# Mutating a nanobody against a GyrI-like domain

How can a binder cover greasy side chains when acidic ones lie among them? Burying nonpolar surface is favorable, but stripping water from a carboxylate is costly unless a polar partner replaces it. A GyrI-like small molecule binding domain-containing protein from a marine sediment metagenome poses this problem across a surface of helices, strand and loops.

Target: MEKILIATVQHKHGTNFYAAKSLSGLTKQLAKYTRDWWDKECFDIQMPKSEIDQVDTYFINVDSESLELSGHIEIYD

Starting nanobody: QVQLVESGGGSVQAGGSLRLSCVASGDTRSLKQMGWFRQAPGKEREGVAALYTNVGWTYYADSVKGRFTVSLDNAKNTVYLQMNSLKPEDTALYYCAARTKYTLNLLSEKLYDYWGQGTQVTVSA

Here is the predicted structure of the unmutated complex.
Amino acid sequence: MEKILIATVQHKHGTNFYAAKSLSGLTKQLAKYTRDWWDKECFDIQMPKSEIDQVDTYFINVDSESLELSGHIEIYD
Amino acid sequence: QVQLVESGGGSVQAGGSLRLSCVASGDTRSLKQMGWFRQAPGKEREGVAALYTNVGWTYYADSVKGRFTVSLDNAKNTVYLQMNSLKPEDTALYYCAARTKYTLNLLSEKLYDYWGQGTQVTVSA
């Protein structure tokens, strides 16, 4: 039985969904999202080098957006 | 509003075990992360073990990995810290903490919103 993790990002234009087999796989996707919007949303904050810190710093400072994480989800046909 | 109350601290000989409990009350459905921090005299407070309330994975400080286990009983809104193979250097005031937003670094105390008053653990040689 394969299991996945899901993250969602709620922002003013809707909700992004991300899926991966591990938290590391979610982190890569979430960090890319935060880098894509960093200049607009975190313009006066220096972007951290680590992807974990990028995600945490972004969602700490961008009040209008929220991150949700799921538990392990079984995949069915 | 959330209140956290720790219990289970005490004195034990090196090599012994203790289990700490932290009961959360109030608006507990808003909590996303819970964990344990500790502060030894003259040292900075450090993260020990933490978990996400809805996900089955946990984080541990390197100094306790393999010896301590954090777990959650959602029905009782209680997080536990099972401490085995205790060493004198584990002597500290242990705090329960909780937060209402997700972070990926669960052992950073920086954004934990709620804190208990702490429970003392003393490990003698």

All structures and binding outcomes here are computed, and none has been tested experimentally. Each mutant is built on and compared with the template, the best design so far. Numbering is sequential along each chain. Mutated residues always belong to the binder, and their contact partners to the target.

## Asn54Gln/Tyr102Ile

Asn54 in CDR2 and Tyr102 in CDR3 both hydrogen-bond to the backbone of target Leu69, and Tyr102 also packs against Leu67, Glu68 and Leu69. For this mutant, predicted affinity stays about level, so the template stands. Gln54 only grazes Glu68, while Ile102 keeps both leucine contacts. The two hydrogen bonds appear dispensable.

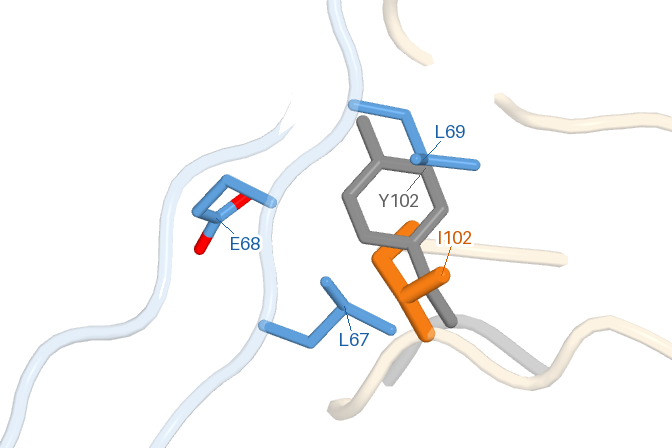
Tyr102Ile beside target Leu67, Glu68 and Leu69, with the old side chain gray, the new one orange and target residues blue. Throughout, dashed lines are the polar contacts of just the one model drawn; a bond that most other predictions lack is treated as absent in the text.

## Thr103Asn/Asn105Thr

In CDR3, Thr103 rests against target Asp56, and the backbone of Asn105 hydrogen-bonds to it. Predicted binding is greatly diminished. Thr105 adds a hydrogen bond to Asp56, but Asn103 scarcely reaches it. Lost packing may outweigh the new bond, though neither mutation is tested alone.

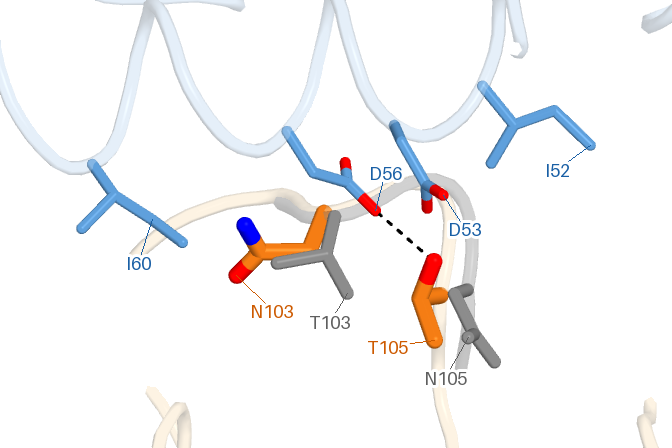
Thr103Asn/Asn105Thr near target Ile52, Asp53, Asp56 and Ile60.

## Tyr59Val/Leu104His

Tyr59 in CDR2 brushes target Leu23. Leu104 in CDR3 packs against Thr27 and Val55, and its backbone bonds to Asp56. The predicted outcome is a large loss of affinity. No reliable pose emerges, perhaps because a polar imidazole suits this largely nonpolar patch poorly.

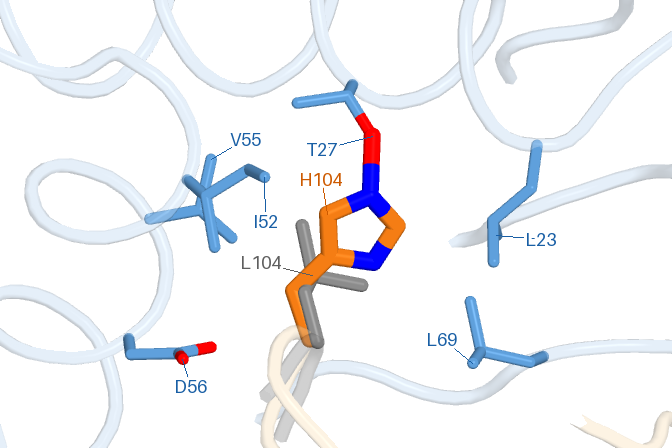
Leu104His among target Leu23, Thr27, Ile52, Val55, Asp56 and Leu69.

## Tyr102Val/Asn105Asp

Tyr102 lies along the target strand from Leu67 to Leu69, and Asn105 makes its backbone bond to Asp56. Versus the template, this mutant is predicted to bind better, and it becomes the new template.

Val102 retains both leucine contacts, and Asp105 keeps the backbone bond despite sitting near the like-charged Asp53. Binder Lys101 gains a salt bridge to Asp63 and a hydrogen bond to the Phe59 backbone. Binder Thr103 reaches Ile60, while Trp57 leaves Leu23. The loop may settle more favorably, although neither mutation can be credited alone.

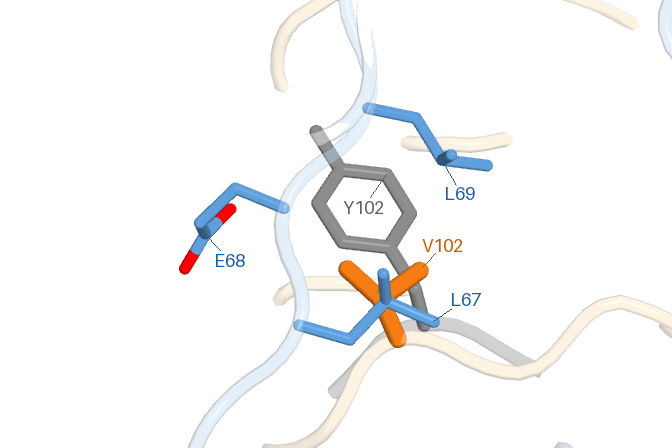
Tyr102Val beside target Leu67, Glu68 and Leu69.

## Arg99Lys/Lys101Gln

In CDR3, Arg99 touches target Ile60, while Lys101 engages Asp63 and the Phe59 backbone. The outcome is a predicted loss of binding. Lys99 finds no steady partner, Gln101 only skims Phe59 and Ile60, and binder Thr103 slips off Ile60. Neutral glutamine cannot form the salt bridge, which plausibly contributes.

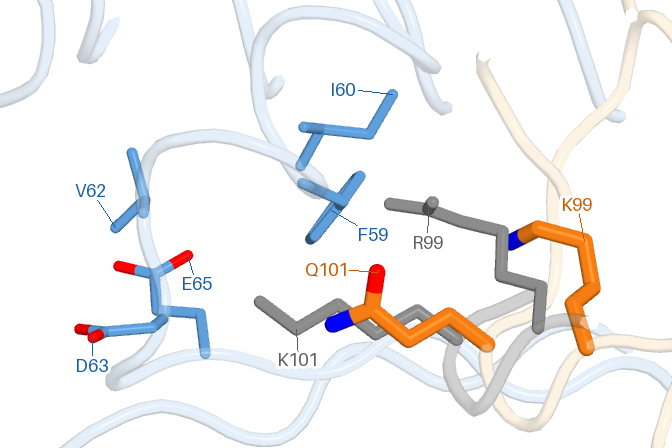
Arg99Lys/Lys101Gln near target Phe59, Ile60 and Asp63.

## Lys101Phe/Val102His

Lys101 supplies polar links to target Phe59 and Asp63, and Val102 covers Leu67 and Leu69. For this mutant, predicted affinity falls sharply. Phe101 packs against Ile60, and His102 exchanges Leu67 for Glu68 and a bond to the Leu69 backbone. These contacts, with some new packing elsewhere, apparently cannot replace the lysine's interactions.

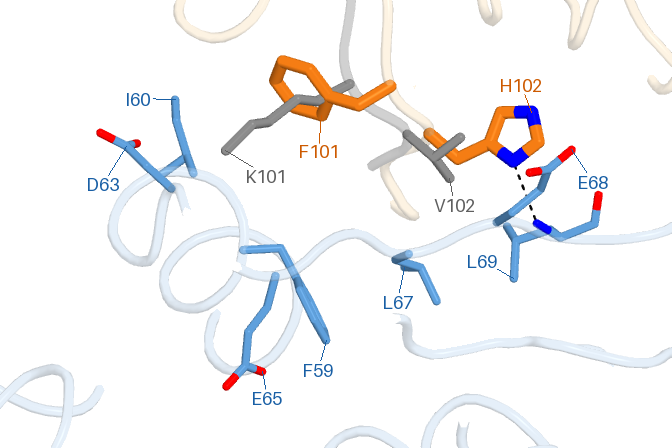
Lys101Phe/Val102His with target Phe59, Ile60, Asp63, Leu67, Glu68 and Leu69.

## Lys101His/Leu104Ile

Lys101 pairs with target Asp63, while Leu104 sits against Thr27, Val55 and Leu69. Modelled binding is diminished. Ile104 remains well packed, now against Leu23, Ile52, Val55 and Asp56, but His101 barely reaches Phe59. Histidine is shorter than lysine and mostly uncharged, so the missing salt bridge is again the likelier cause.

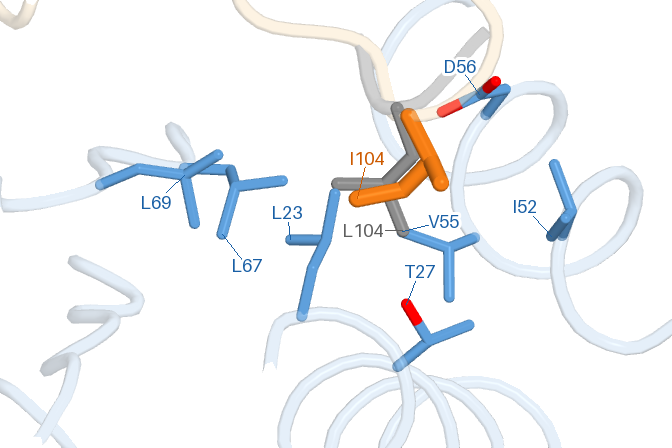
Leu104Ile among target Leu23, Thr27, Ile52, Val55, Asp56 and Leu69.

## Val102Tyr/Leu104Lys

Val102 and Leu104 both touch target Leu69, with Val102 also on Leu67 and Leu104 on Thr27 and Val55. The prediction is a severe loss of affinity. The complex cannot be modelled with confidence. Since the starting design accommodates Tyr102, suspicion falls on placing a charge in the nonpolar surroundings of position 104.

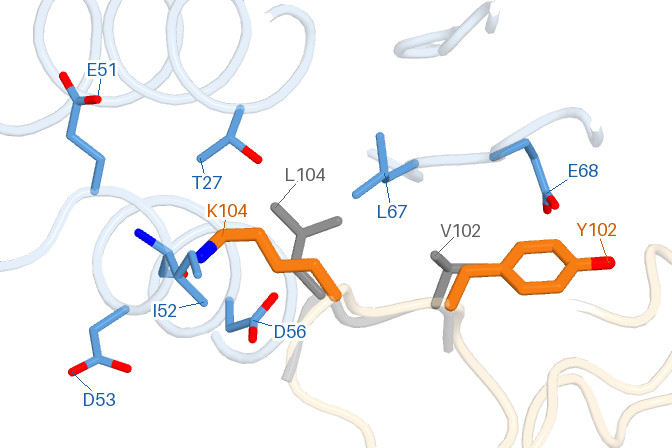
Val102Tyr/Leu104Lys overlaid on the template's pose, near target Thr27, Ile52, Asp56, Leu67 and Glu68.

## Lys101Ile/Thr103Ile

Lys101 bonds to target Phe59 and Asp63, and Thr103 packs against Asp56 and Ile60. Versus the template, this mutant is expected to bind worse. Ile103 preserves both contacts, but Ile101 makes only glancing ones, and binder Leu111 leaves Asp56. Added hydrophobicity seems a poor substitute for the charge pair.

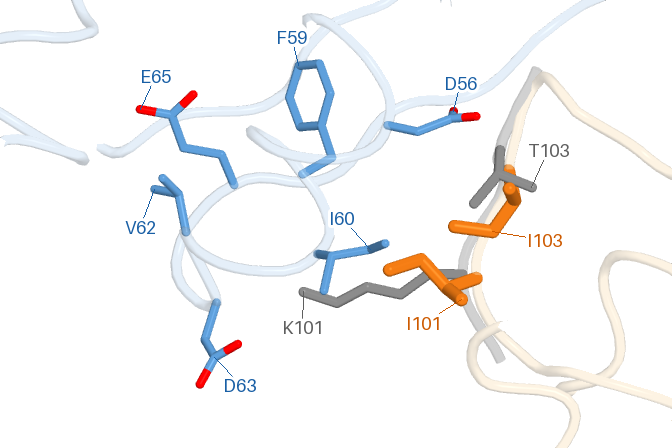
Lys101Ile/Thr103Ile near target Asp56, Phe59, Ile60 and Asp63.

## Arg99Leu/Leu104Asn

Arg99 leans on target Ile60, and Leu104 on Thr27, Val55 and Leu69. The outcome is a large loss of predicted binding. No dependable pose is found. Asparagine is near leucine in size, which suggests that polarity at position 104 is the difficulty, though Arg99Leu may contribute.

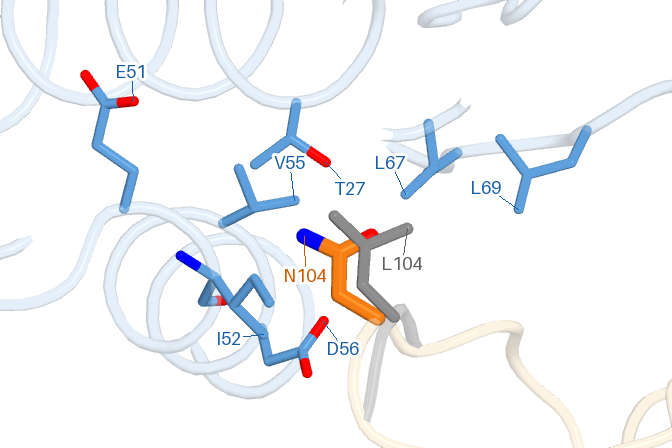
Leu104Asn overlaid on the template's pose, among target Thr27, Ile52, Val55, Asp56 and Leu69.

## Trp57Ser/Arg99Ala

Trp57 in CDR2 packs against target Leu5, Gly71 and His72, and Arg99 against Ile60. For this mutant, predicted affinity rises, making it the new template. Neither Ser57 nor Ala99 touches the target steadily, so the contacts do not explain the gain. Removing bulk may let the remaining interface seat better.

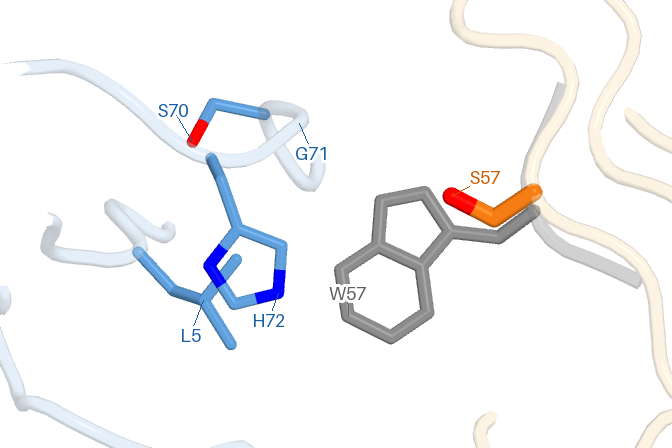
Trp57Ser near target Leu5, Ser70, Gly71 and His72.

## Tyr52Phe/Ala99Ser

Tyr52 in CDR2 packs against target Leu69, while Ala99 has no steady partner. Predicted binding is strongly diminished. Phe52 still touches Leu69 and Ser99 still has no partner, leaving the loss unexplained by contacts. Either hydroxyl change might disturb the nanobody's own loops.

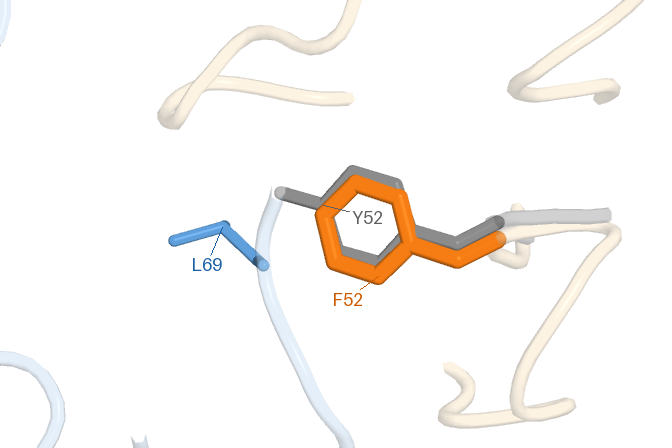
Tyr52Phe beside target Leu69.

## Lys32Asn/Val55Tyr

Lys32 in CDR1 now forms a salt bridge with target Glu68, and binder Val55 in CDR2 rests on Ser70 and Gly71. The predicted outcome is a loss of affinity. Tyr55 adds packing and a hydrogen bond to the Leu69 backbone, but Asn32 hardly touches Glu68. The lost charge pair may outweigh those additions.

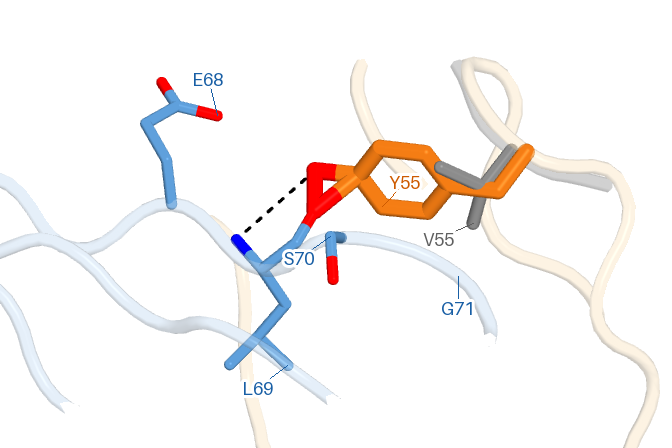
Val55Tyr along target Glu68, Leu69, Ser70 and Gly71.

## Tyr59Arg/Leu104Gln

Binder Tyr59 grazes target Leu23, while Leu104 nestles among Thr27, Ile52, Val55 and Leu69. Versus the template, this mutant is predicted to bind far worse. It yields no trustworthy pose, like every earlier polar replacement at position 104. Each has a second mutation, but the recurrence implicates this position.

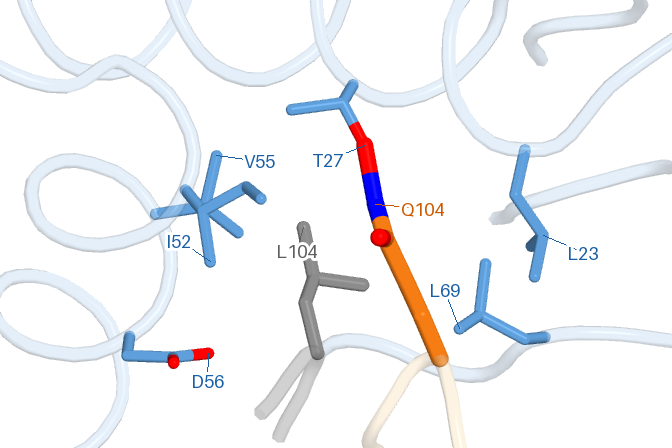
Leu104Gln among target Leu23, Thr27, Ile52, Val55, Asp56 and Leu69.

## Val102His/Asp105Arg

Val102 covers target Leu67 and Leu69, and Asp105 bonds to Asp56 through its backbone. The outcome is no real change in predicted binding, so the template stays. His102 again trades Leu67 for Glu68 and the Leu69 backbone bond. Arg105 keeps its backbone bond, packs against Ile52 and forms a salt bridge with Asp53. Both positions seem tolerant, although opposing effects could cancel.

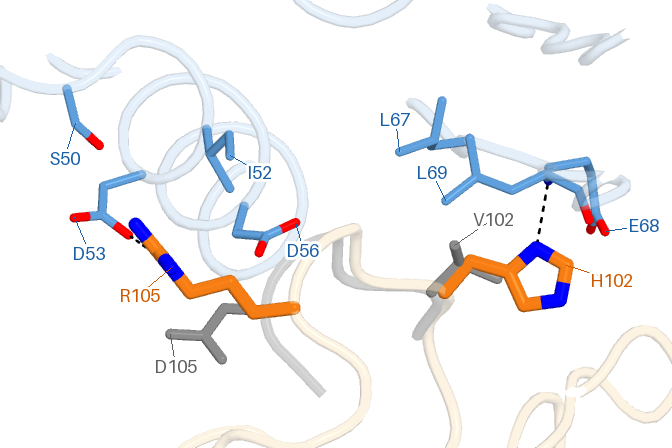
Val102His/Asp105Arg with target Ile52, Asp53, Asp56, Leu67, Glu68 and Leu69.

## Leu104Ile/Ser108Asn

Leu104 contacts target Thr27, Ile52, Val55 and Leu69, whereas Ser108 in CDR3 has no steady partner. For this mutant, predicted affinity rises, and it becomes the template. Ile104 packs against Leu23, Ile52, Val55 and Asp56 and keeps the backbone bond. Its branching may fit the helices better, though an indirect effect of Asn108, which makes no steady contact, remains possible. The result supports attributing the earlier Lys101His/Leu104Ile loss to the histidine.

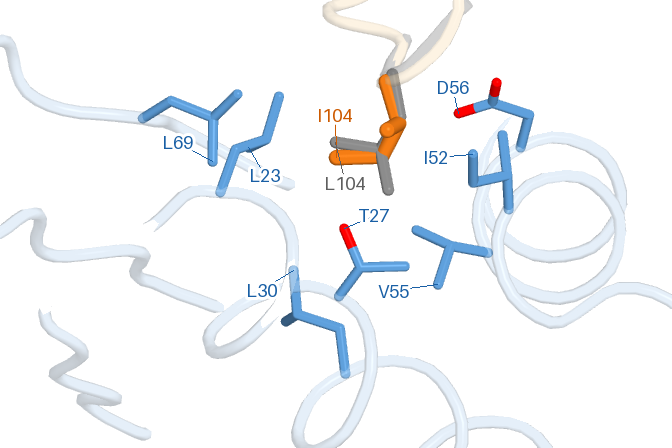
Leu104Ile among target Leu23, Thr27, Leu30, Ile52, Val55, Asp56 and Leu69.

## Trp57Ser/Arg99Ala/Tyr102Val/Leu104Ile/Asn105Asp/Ser108Asn

The best design overall carries these mutations. Its interface is modelled with confidence, and it is predicted to bind far better than the starting nanobody.

Final nanobody: QVQLVESGGGSVQAGGSLRLSCVASGDTRSLKQMGWFRQAPGKEREGVAALYTNVGSTYYADSVKGRFTVSLDNAKNTVYLQMNSLKPEDTALYYCAAATKVTIDLLNEKLYDYWGQGTQVTVSA

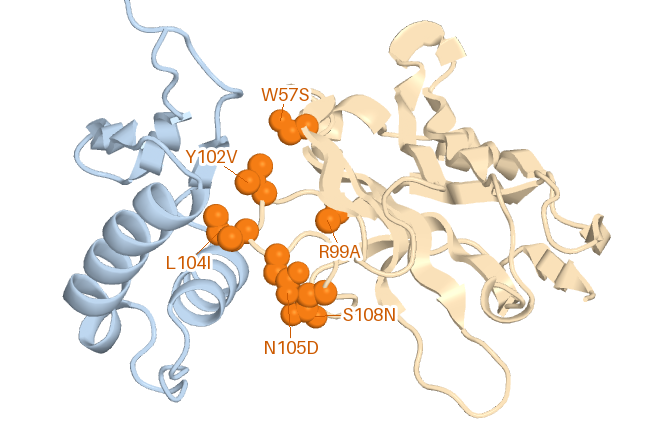
The final complex, with the target pale blue, the binder pale orange and side chains that differ from the start as orange spheres.

The predictions favor a nonpolar center flanked by paired charges. Binder position 104 needs a branched aliphatic side chain, with isoleucine reaching target Leu23, Ile52 and Val55, while the backbone at 104 and 105 bonds to Asp56. On the flanks, the models favor Lys101 opposite target Asp63 and, on thinner evidence, Lys32 opposite Glu68.

Valine suffices at binder position 102 to cover target Leu67 and Leu69, and position 105 accepts either charge. Binder Tyr52 and Thr103 are best retained, and small residues at 57 and 99 are favored as a pair. The changes to avoid are polar or charged side chains at 104 and the loss of either lysine, even in exchange for extra contacts elsewhere.